The target is the sulfurtransferase complex subunit TusB from Oceanospirillaceae.

Target sequence: MIVHTLFSDSPDTLSQVVAALLPGDVVLLAGDGCYQNARAKQVTPDADLFMLIEDARVRGVNDATARLISDTEWVTLTAESQQVMSWF

Starting minibinder: SKLIKVILDVVKALEEGSADLLEDAVDDLEEVVEYYEKNPENINNVISIVKTLHYVIAKMVAKDPKFENAAERVEKLLKRLLEVRSKLN

Folding the sequences together gives this model.
Amino acid sequence: MIVHTLFSDSPDTLSQVVAALLPGDVVLLAGDGCYQNARAKQVTPDADLFMLIEDARVRGVNDATARLISDTEWVTLTAESQQVMSWF
Amino acid sequence: SKLIKVILDVVKALEEGSADLLEDAVDDLEEVVEYYEKNPENINNVISIVKTLHYVIAKMVAKDPKFENAAERVEKLLKRLLEVRSKLN
């Protein structure tokens, strides 16, 4: 299982994530990627979708369709994964 | 395992907001990095963990500069791991 961490609010970058996504992989919204919360749910309906609580809060993203997780939960998720791919 | 202990210690340091505890956890992380420099199987996993830790610690630095030293140490450890990976075929 790979964790795809999306840091960008660019729709093109999200499209790249979708193209690389394999069954069982997860998507994590971090930083500016939190602005893509709704779009990510639409284009990755079968993937587990997570978003960092603090990053969302400071950006005013309150319509959480993604599962909200803490920074410490993210650290644990990373430890359970085979690899993290970071997308900017 | 040693890596799991490091993860738990970093979590505790971040939850308490303690730079001293974080520096102790980074000492342990350095031992893990030294192991992977000699035994690079699954090096991608430890690189992923160290990248995540660096991002989380960098957010703490933005709130309080007392974490700057720990962030710098983790960044250097990440660079060491990336150098090891670049030599693998």
């Amino acid at each position: 299982m790979i964790v795809h961490t999306l840091f960008s609010d660019s729709p093109d970058t999200l499209s790249q994530v979708v193209a690389a996504l394999l069954p069982g992989d997860v998507v994590l919204l971090a930083g500016d990627g939190c602005y893509q919360n709704a779009r990510a749910k639409q284009v990755t309906p079968d993937a587990d979708l997570f978003m960092l609580i603090e990053d969302a809060r400071v950006r005013g993203v309150n319509d959480a369709t993604a599962r909200l997780i803490s920074d410490t939960e993210w650290v644990t998720l990373t430890a359970e994964s085979q690899q993290v791919m970071s997308w900017f | 395992s040693k890596l799991i202990k490091v993860i738990l210690d970093v979590v505790k340091a971040l939850e308490e907001g303690s730079a001293d505890l974080l520096e102790d956890a980074v000492d342990d992380l350095e031992e893990v990095v030294e192991y992977y420099e000699k035994n690079p199987e699954n090096i991608n996993n430890v690189i992923s963990i160290v990248k995540t830790l660096h991002y989380v610690i960098a957010k703490m630095v933005a709130k309080d500069p007392k974490f700057e030293n720990a962030a710098e140490r983790v960044e250097k450890l990440l660079k060491r791991l990336l150098e090891v990976r670049s030599k693998l075929n």

All structures and binding changes here come from a computer model's assessment of each variant's interface, not from measurements.

The first design makes the mutation K59Y in the binder's third helix, where the lysine forms salt bridges with the target's E54, D55 and D71. Predicted affinity is far lower than for the starting design, which remains the running best. The model can no longer place the binder reliably, probably because a neutral ring cannot replace a positive charge against this acidic patch.

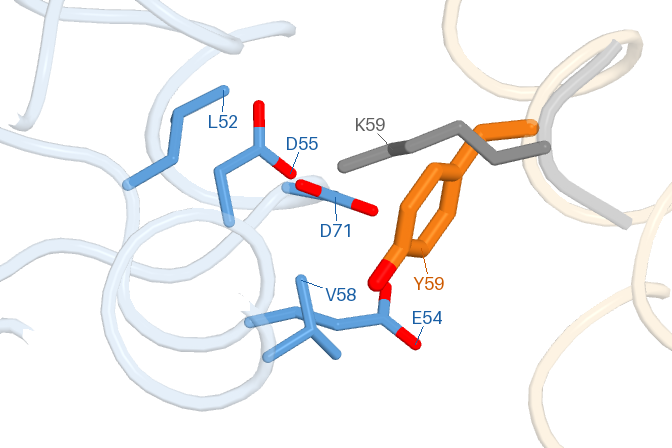
K59Y overlaid on the earlier pose, with the old side chain in gray, the new one in orange and target residues, including E54, D55 and D71, in blue. The close-ups each come from a single predicted structure, whose polar contacts are dashed; a bond that most other predictions lack is treated as absent in the text.

On the same helix, K51H replaces a lysine that has no stable contact with the target. The modelled interface improves greatly, and this becomes the running best. The histidine rests against the target's F7 and F88, which likely suit a flat ring better than a flexible, charged chain. The binder's first helix also adjusts its contacts, with I7 and V11 reaching target V75 and L8 reaching A79.

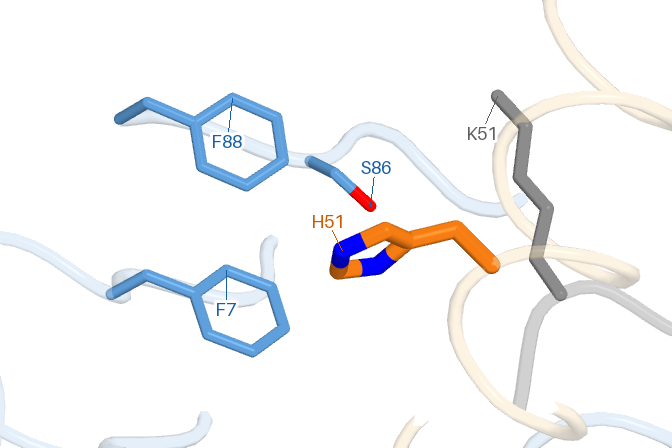
K51H beside target F7, S86 and F88.

F67Y adds a hydroxyl to a residue in the binder's fourth helix that doesn't engage the target. Predicted affinity is essentially unchanged, so the mutation is dropped. The tyrosine also stays off the interface, presumably leaving the hydroxyl nothing to contribute.

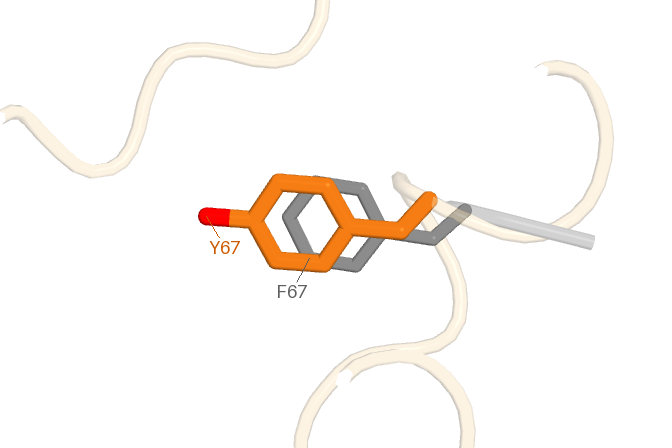
F67Y, with no target residue near enough to show.

G17E changes a binder loop glycine, likewise without a lasting target contact. Predicted affinity is higher, and the mutation joins K51H in the running best. The glutamate finds no steady partner either, so the contacts don't explain the gain.

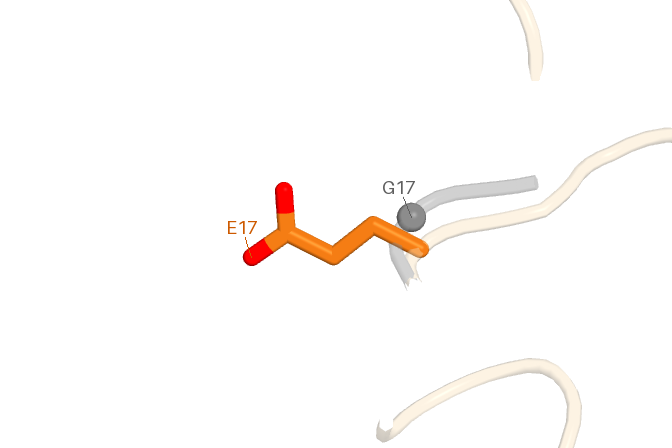
G17E, with no target residue within drawing range.

Back on the third helix, S48L replaces a serine that sits against target V84 and hydrogen bonds to its backbone and to S86. The modelled interface deteriorates sharply. Leucine touches target V84 and M85, but its side chain cannot form hydrogen bonds, which this strand appears to reward.

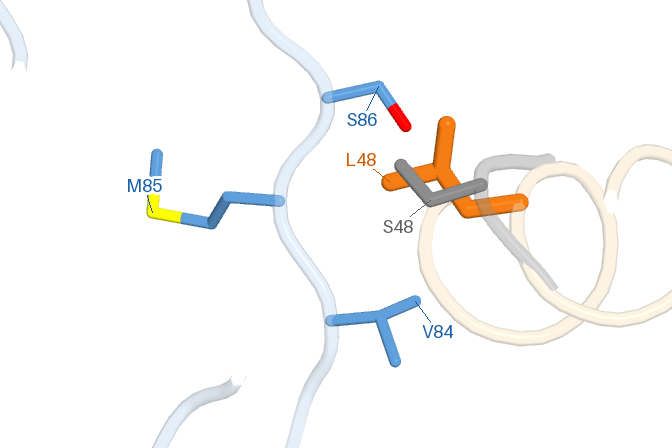
S48L along target V84, M85 and S86.

In the binder's first helix, L8H swaps out a leucine that leans on target A79. The result is much lower predicted affinity. Histidine keeps no regular contact, and binder I7 loses target V75, suggesting that a polar ring fits this hydrophobic stretch poorly.

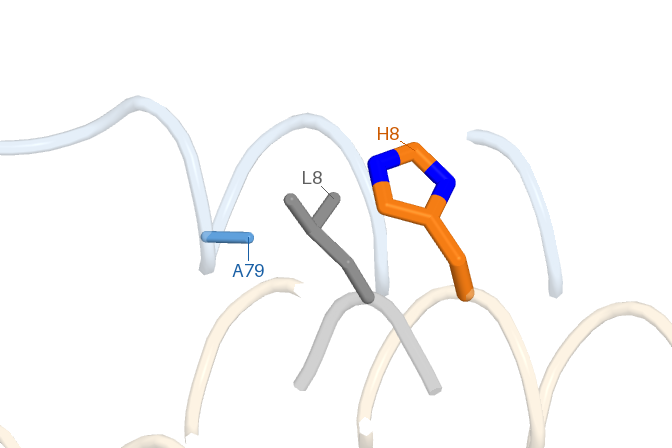
L8H near target A79.

Y55R alters a third-helix tyrosine that lies against target F7, D55 and W74 while hydrogen bonding to D55 and the G31 backbone. Predicted affinity falls steeply. Arginine still touches F7 and W74, but loses the hydrogen bonds and forms no salt bridge with D55. A nearby opposite charge seems to be of little use without suitable geometry.

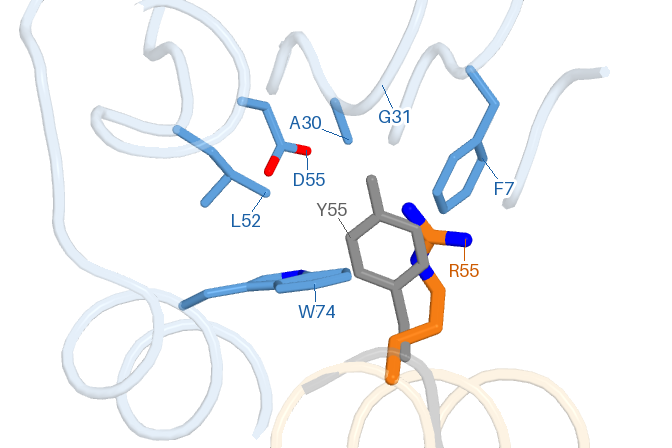
Y55R among target F7, G31, D55 and W74.

K59F returns to the binder lysine that, in the running best, pairs with target D55 and D71. The modelled interface deteriorates badly. As with tyrosine, no dependable binding arrangement emerges, strengthening the inference that the acidic patch needs a positive partner.

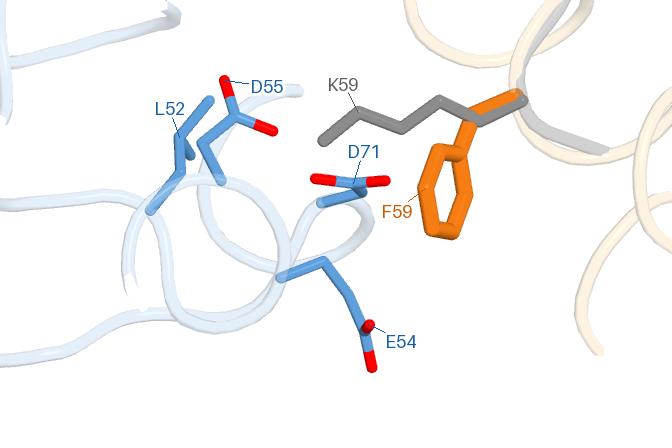
K59F with target L52, E54, D55 and D71.

H51E puts a glutamate in place of the binder histidine that meets target F7 and F88. Predicted affinity ends up far lower. Like the original lysine, glutamate never settles onto the target, so flexible chains of either charge look ill suited to these aromatic rings.

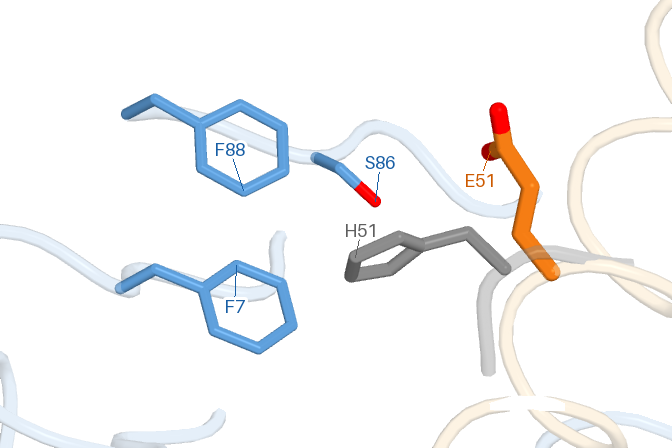
H51E near target F7, S86 and F88.

The mutation N45D changes a third-helix asparagine that touches target Q83 and hydrogen bonds to the V84 backbone. The modelled interface deteriorates markedly. Aspartate stays against Q83 and hydrogen bonds to it, but the backbone bond is gone. That bond likely relies on asparagine's amide NH2, a donor that aspartate lacks despite its similar shape.

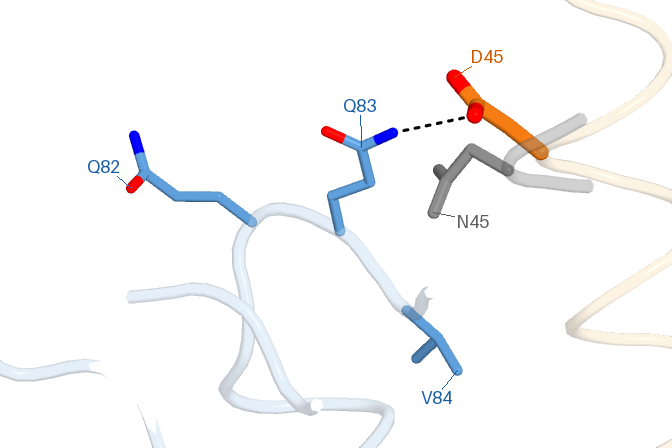
N45D beside target Q82, Q83 and V84.

Y55W offers a larger ring in place of the binder tyrosine that bonds to target G31 and D55. Predicted affinity is much lower. Tryptophan keeps contact with target F7 and W74 but makes no hydrogen bonds, implying that aromatic packing alone is not enough.

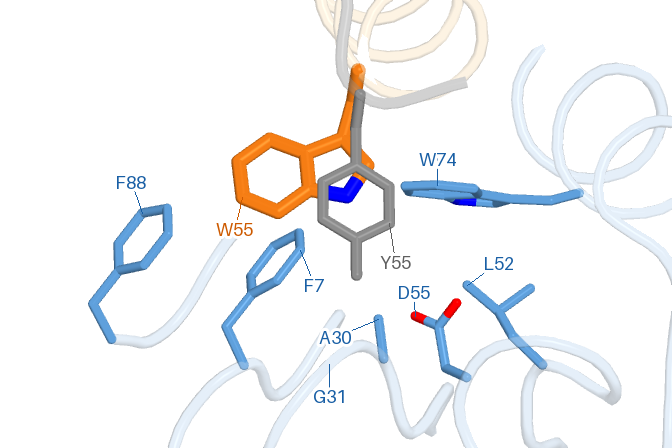
Y55W among target F7, G31, D55, W74 and F88.

Y55H tries a smaller, polar ring at the same site, where the tyrosine also rests on target F7 and W74. The modelled interface again deteriorates severely. Those aromatic contacts survive while the hydrogen bonds do not, probably because histidine cannot reach as far as tyrosine's hydroxyl.

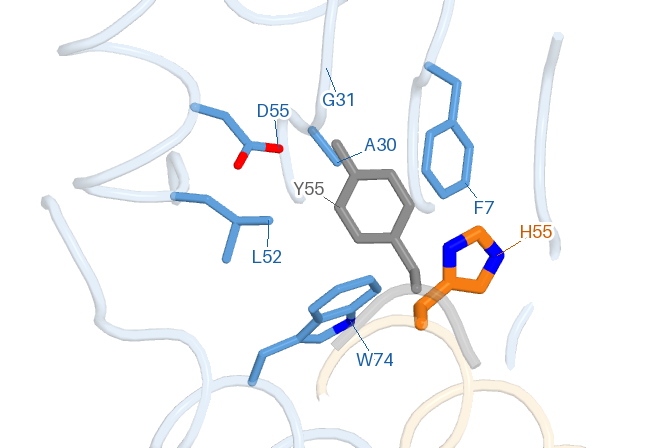
Y55H with target F7, G31, D55 and W74.

L53Y enlarges a third-helix leucine that only grazes target V75. Predicted affinity drops a long way. Tyrosine does pack against V75, but binder L8, L14 and I49 lose their contacts with target A79, T72 and T78, respectively. The extra bulk may disturb how the helices sit.

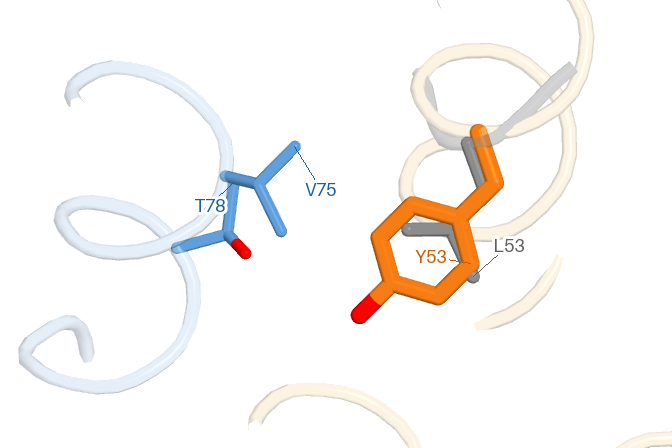
L53Y next to target V75 and T78.

With N45F, a phenylalanine replaces the binder asparagine that contacts target Q83 and the V84 backbone. This design has far lower predicted affinity. The ring lies against target Q82 instead, and as with aspartate, the missing backbone hydrogen bond is a plausible cause.

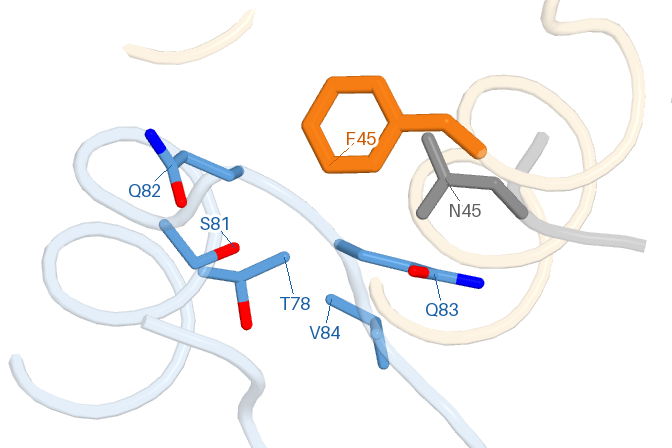
N45F near target Q82, Q83 and V84.

I49Y changes a third-helix isoleucine nestled against target T78 and V84. The modelled interface deteriorates substantially. Tyrosine retains that packing and adds hydrogen bonds to target S81 and the T78 backbone, so the contacts offer no clear explanation. More hydrogen bonds do not guarantee a better prediction.

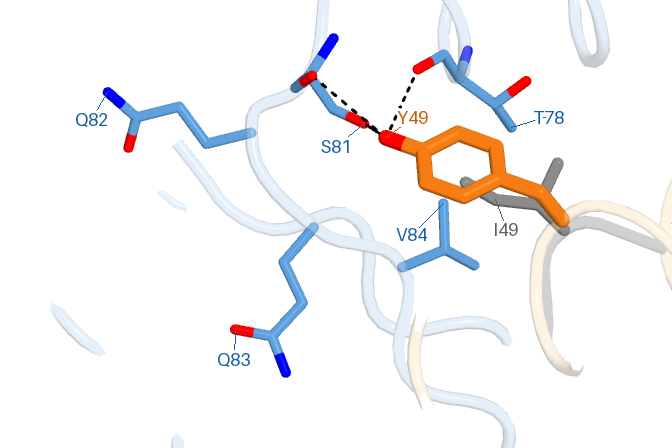
I49Y beside target T78, S81 and V84.

H51N exchanges the binder histidine on target F7 and F88 for a small, neutral amide. Predicted affinity is sharply lower. Asparagine merely brushes target S86. Taken with lysine and glutamate, this suggests that histidine's advantage lies in its ring more than its polarity.

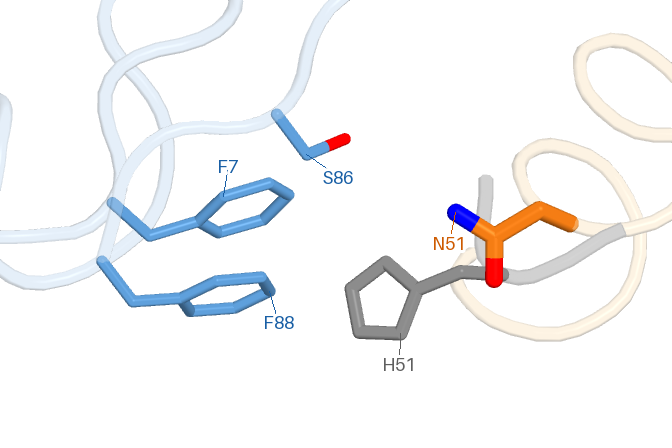
H51N with target F7, S86 and F88.

In the first helix, I7L reshapes a side chain that touches target V75 and A79. The modelled interface improves, giving a new running best. Leucine keeps those contacts and adds T78, while binder V11 and E15 meet target T72 and binder L53 meets V75. Moving the branch point seems to let the helices fit more snugly, although binder L14 leaves T72 and S48 loses its bond to the V84 backbone.

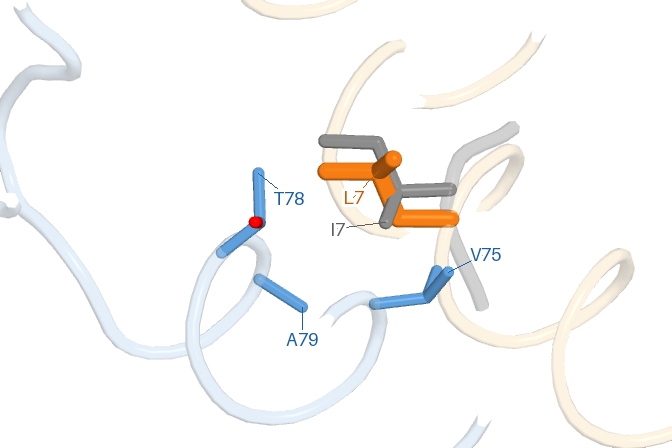
I7L against target V75, T78 and A79.

L7Y then replaces that leucine, which spans target V75, T78 and A79, with tyrosine. Predicted affinity is far lower, so leucine stays. The ring touches the same residues, but binder L8 and I49 lose target A79 and T78, and binder S48 trades its bond to S86 for one to the V84 backbone. The site is probably too tight for so large a group.

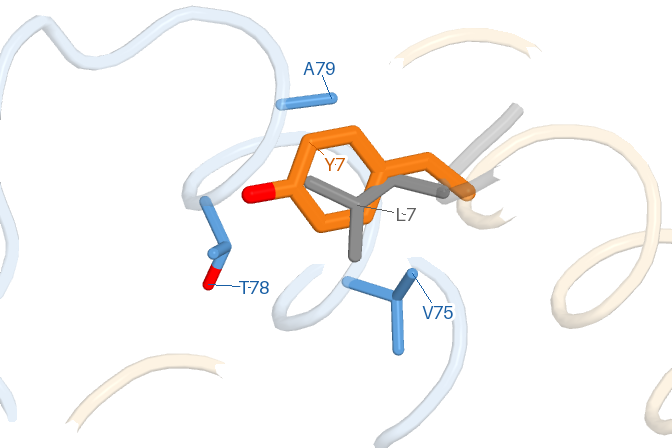
L7Y against target V75, T78 and A79.

The best design overall carries I7L, G17E and K51H, with a confidently modelled interface and much higher predicted affinity than the start.

Final sequence: SKLIKVLLDVVKALEEESADLLEDAVDDLEEVVEYYEKNPENINNVISIVHTLHYVIAKMVAKDPKFENAAERVEKLLKRLLEVRSKLN

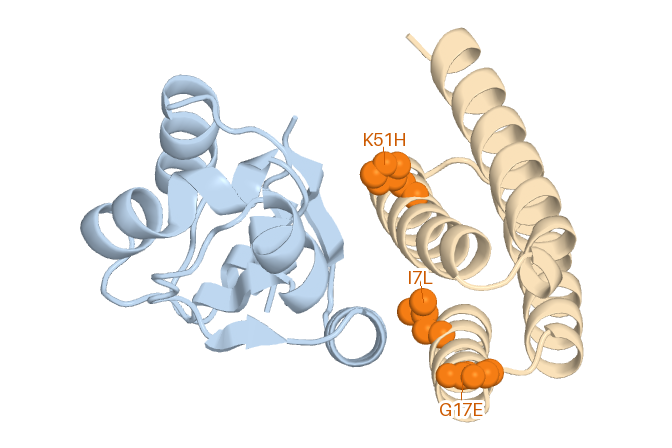
The final complex, with the target in pale blue, the binder in pale orange and the side chains from I7L, G17E and K51H as orange spheres.

The predictions favor a binder whose third helix matches several distinct patches on TusB. Position 59 wants a positive charge, here lysine, facing target E54, D55 and D71, with binder K63 also pairing with E54. Position 55 wants tyrosine, whose ring meets target F7 and W74 while its hydroxyl reaches G31 and D55. At 51, a histidine ring against target F7 and F88 brings the largest predicted gain. Along the target strand from Q83 to S86, small hydrogen-bonding side chains do best: asparagine at 45 and serine at 48.

Against the target helix bearing V75, T78 and A79, the model prefers medium-sized aliphatic residues, with leucine at binder positions 7, 8 and 53 and isoleucine at 49. Glutamate at 17 is also favored, for no evident structural reason. The changes to avoid are bulky tyrosines in that aliphatic layer, histidine at 8, neutral rings facing the acidic patch, loss of the ring at 51, and substitutions that give up the existing hydrogen bonds at 45, 48 or 55.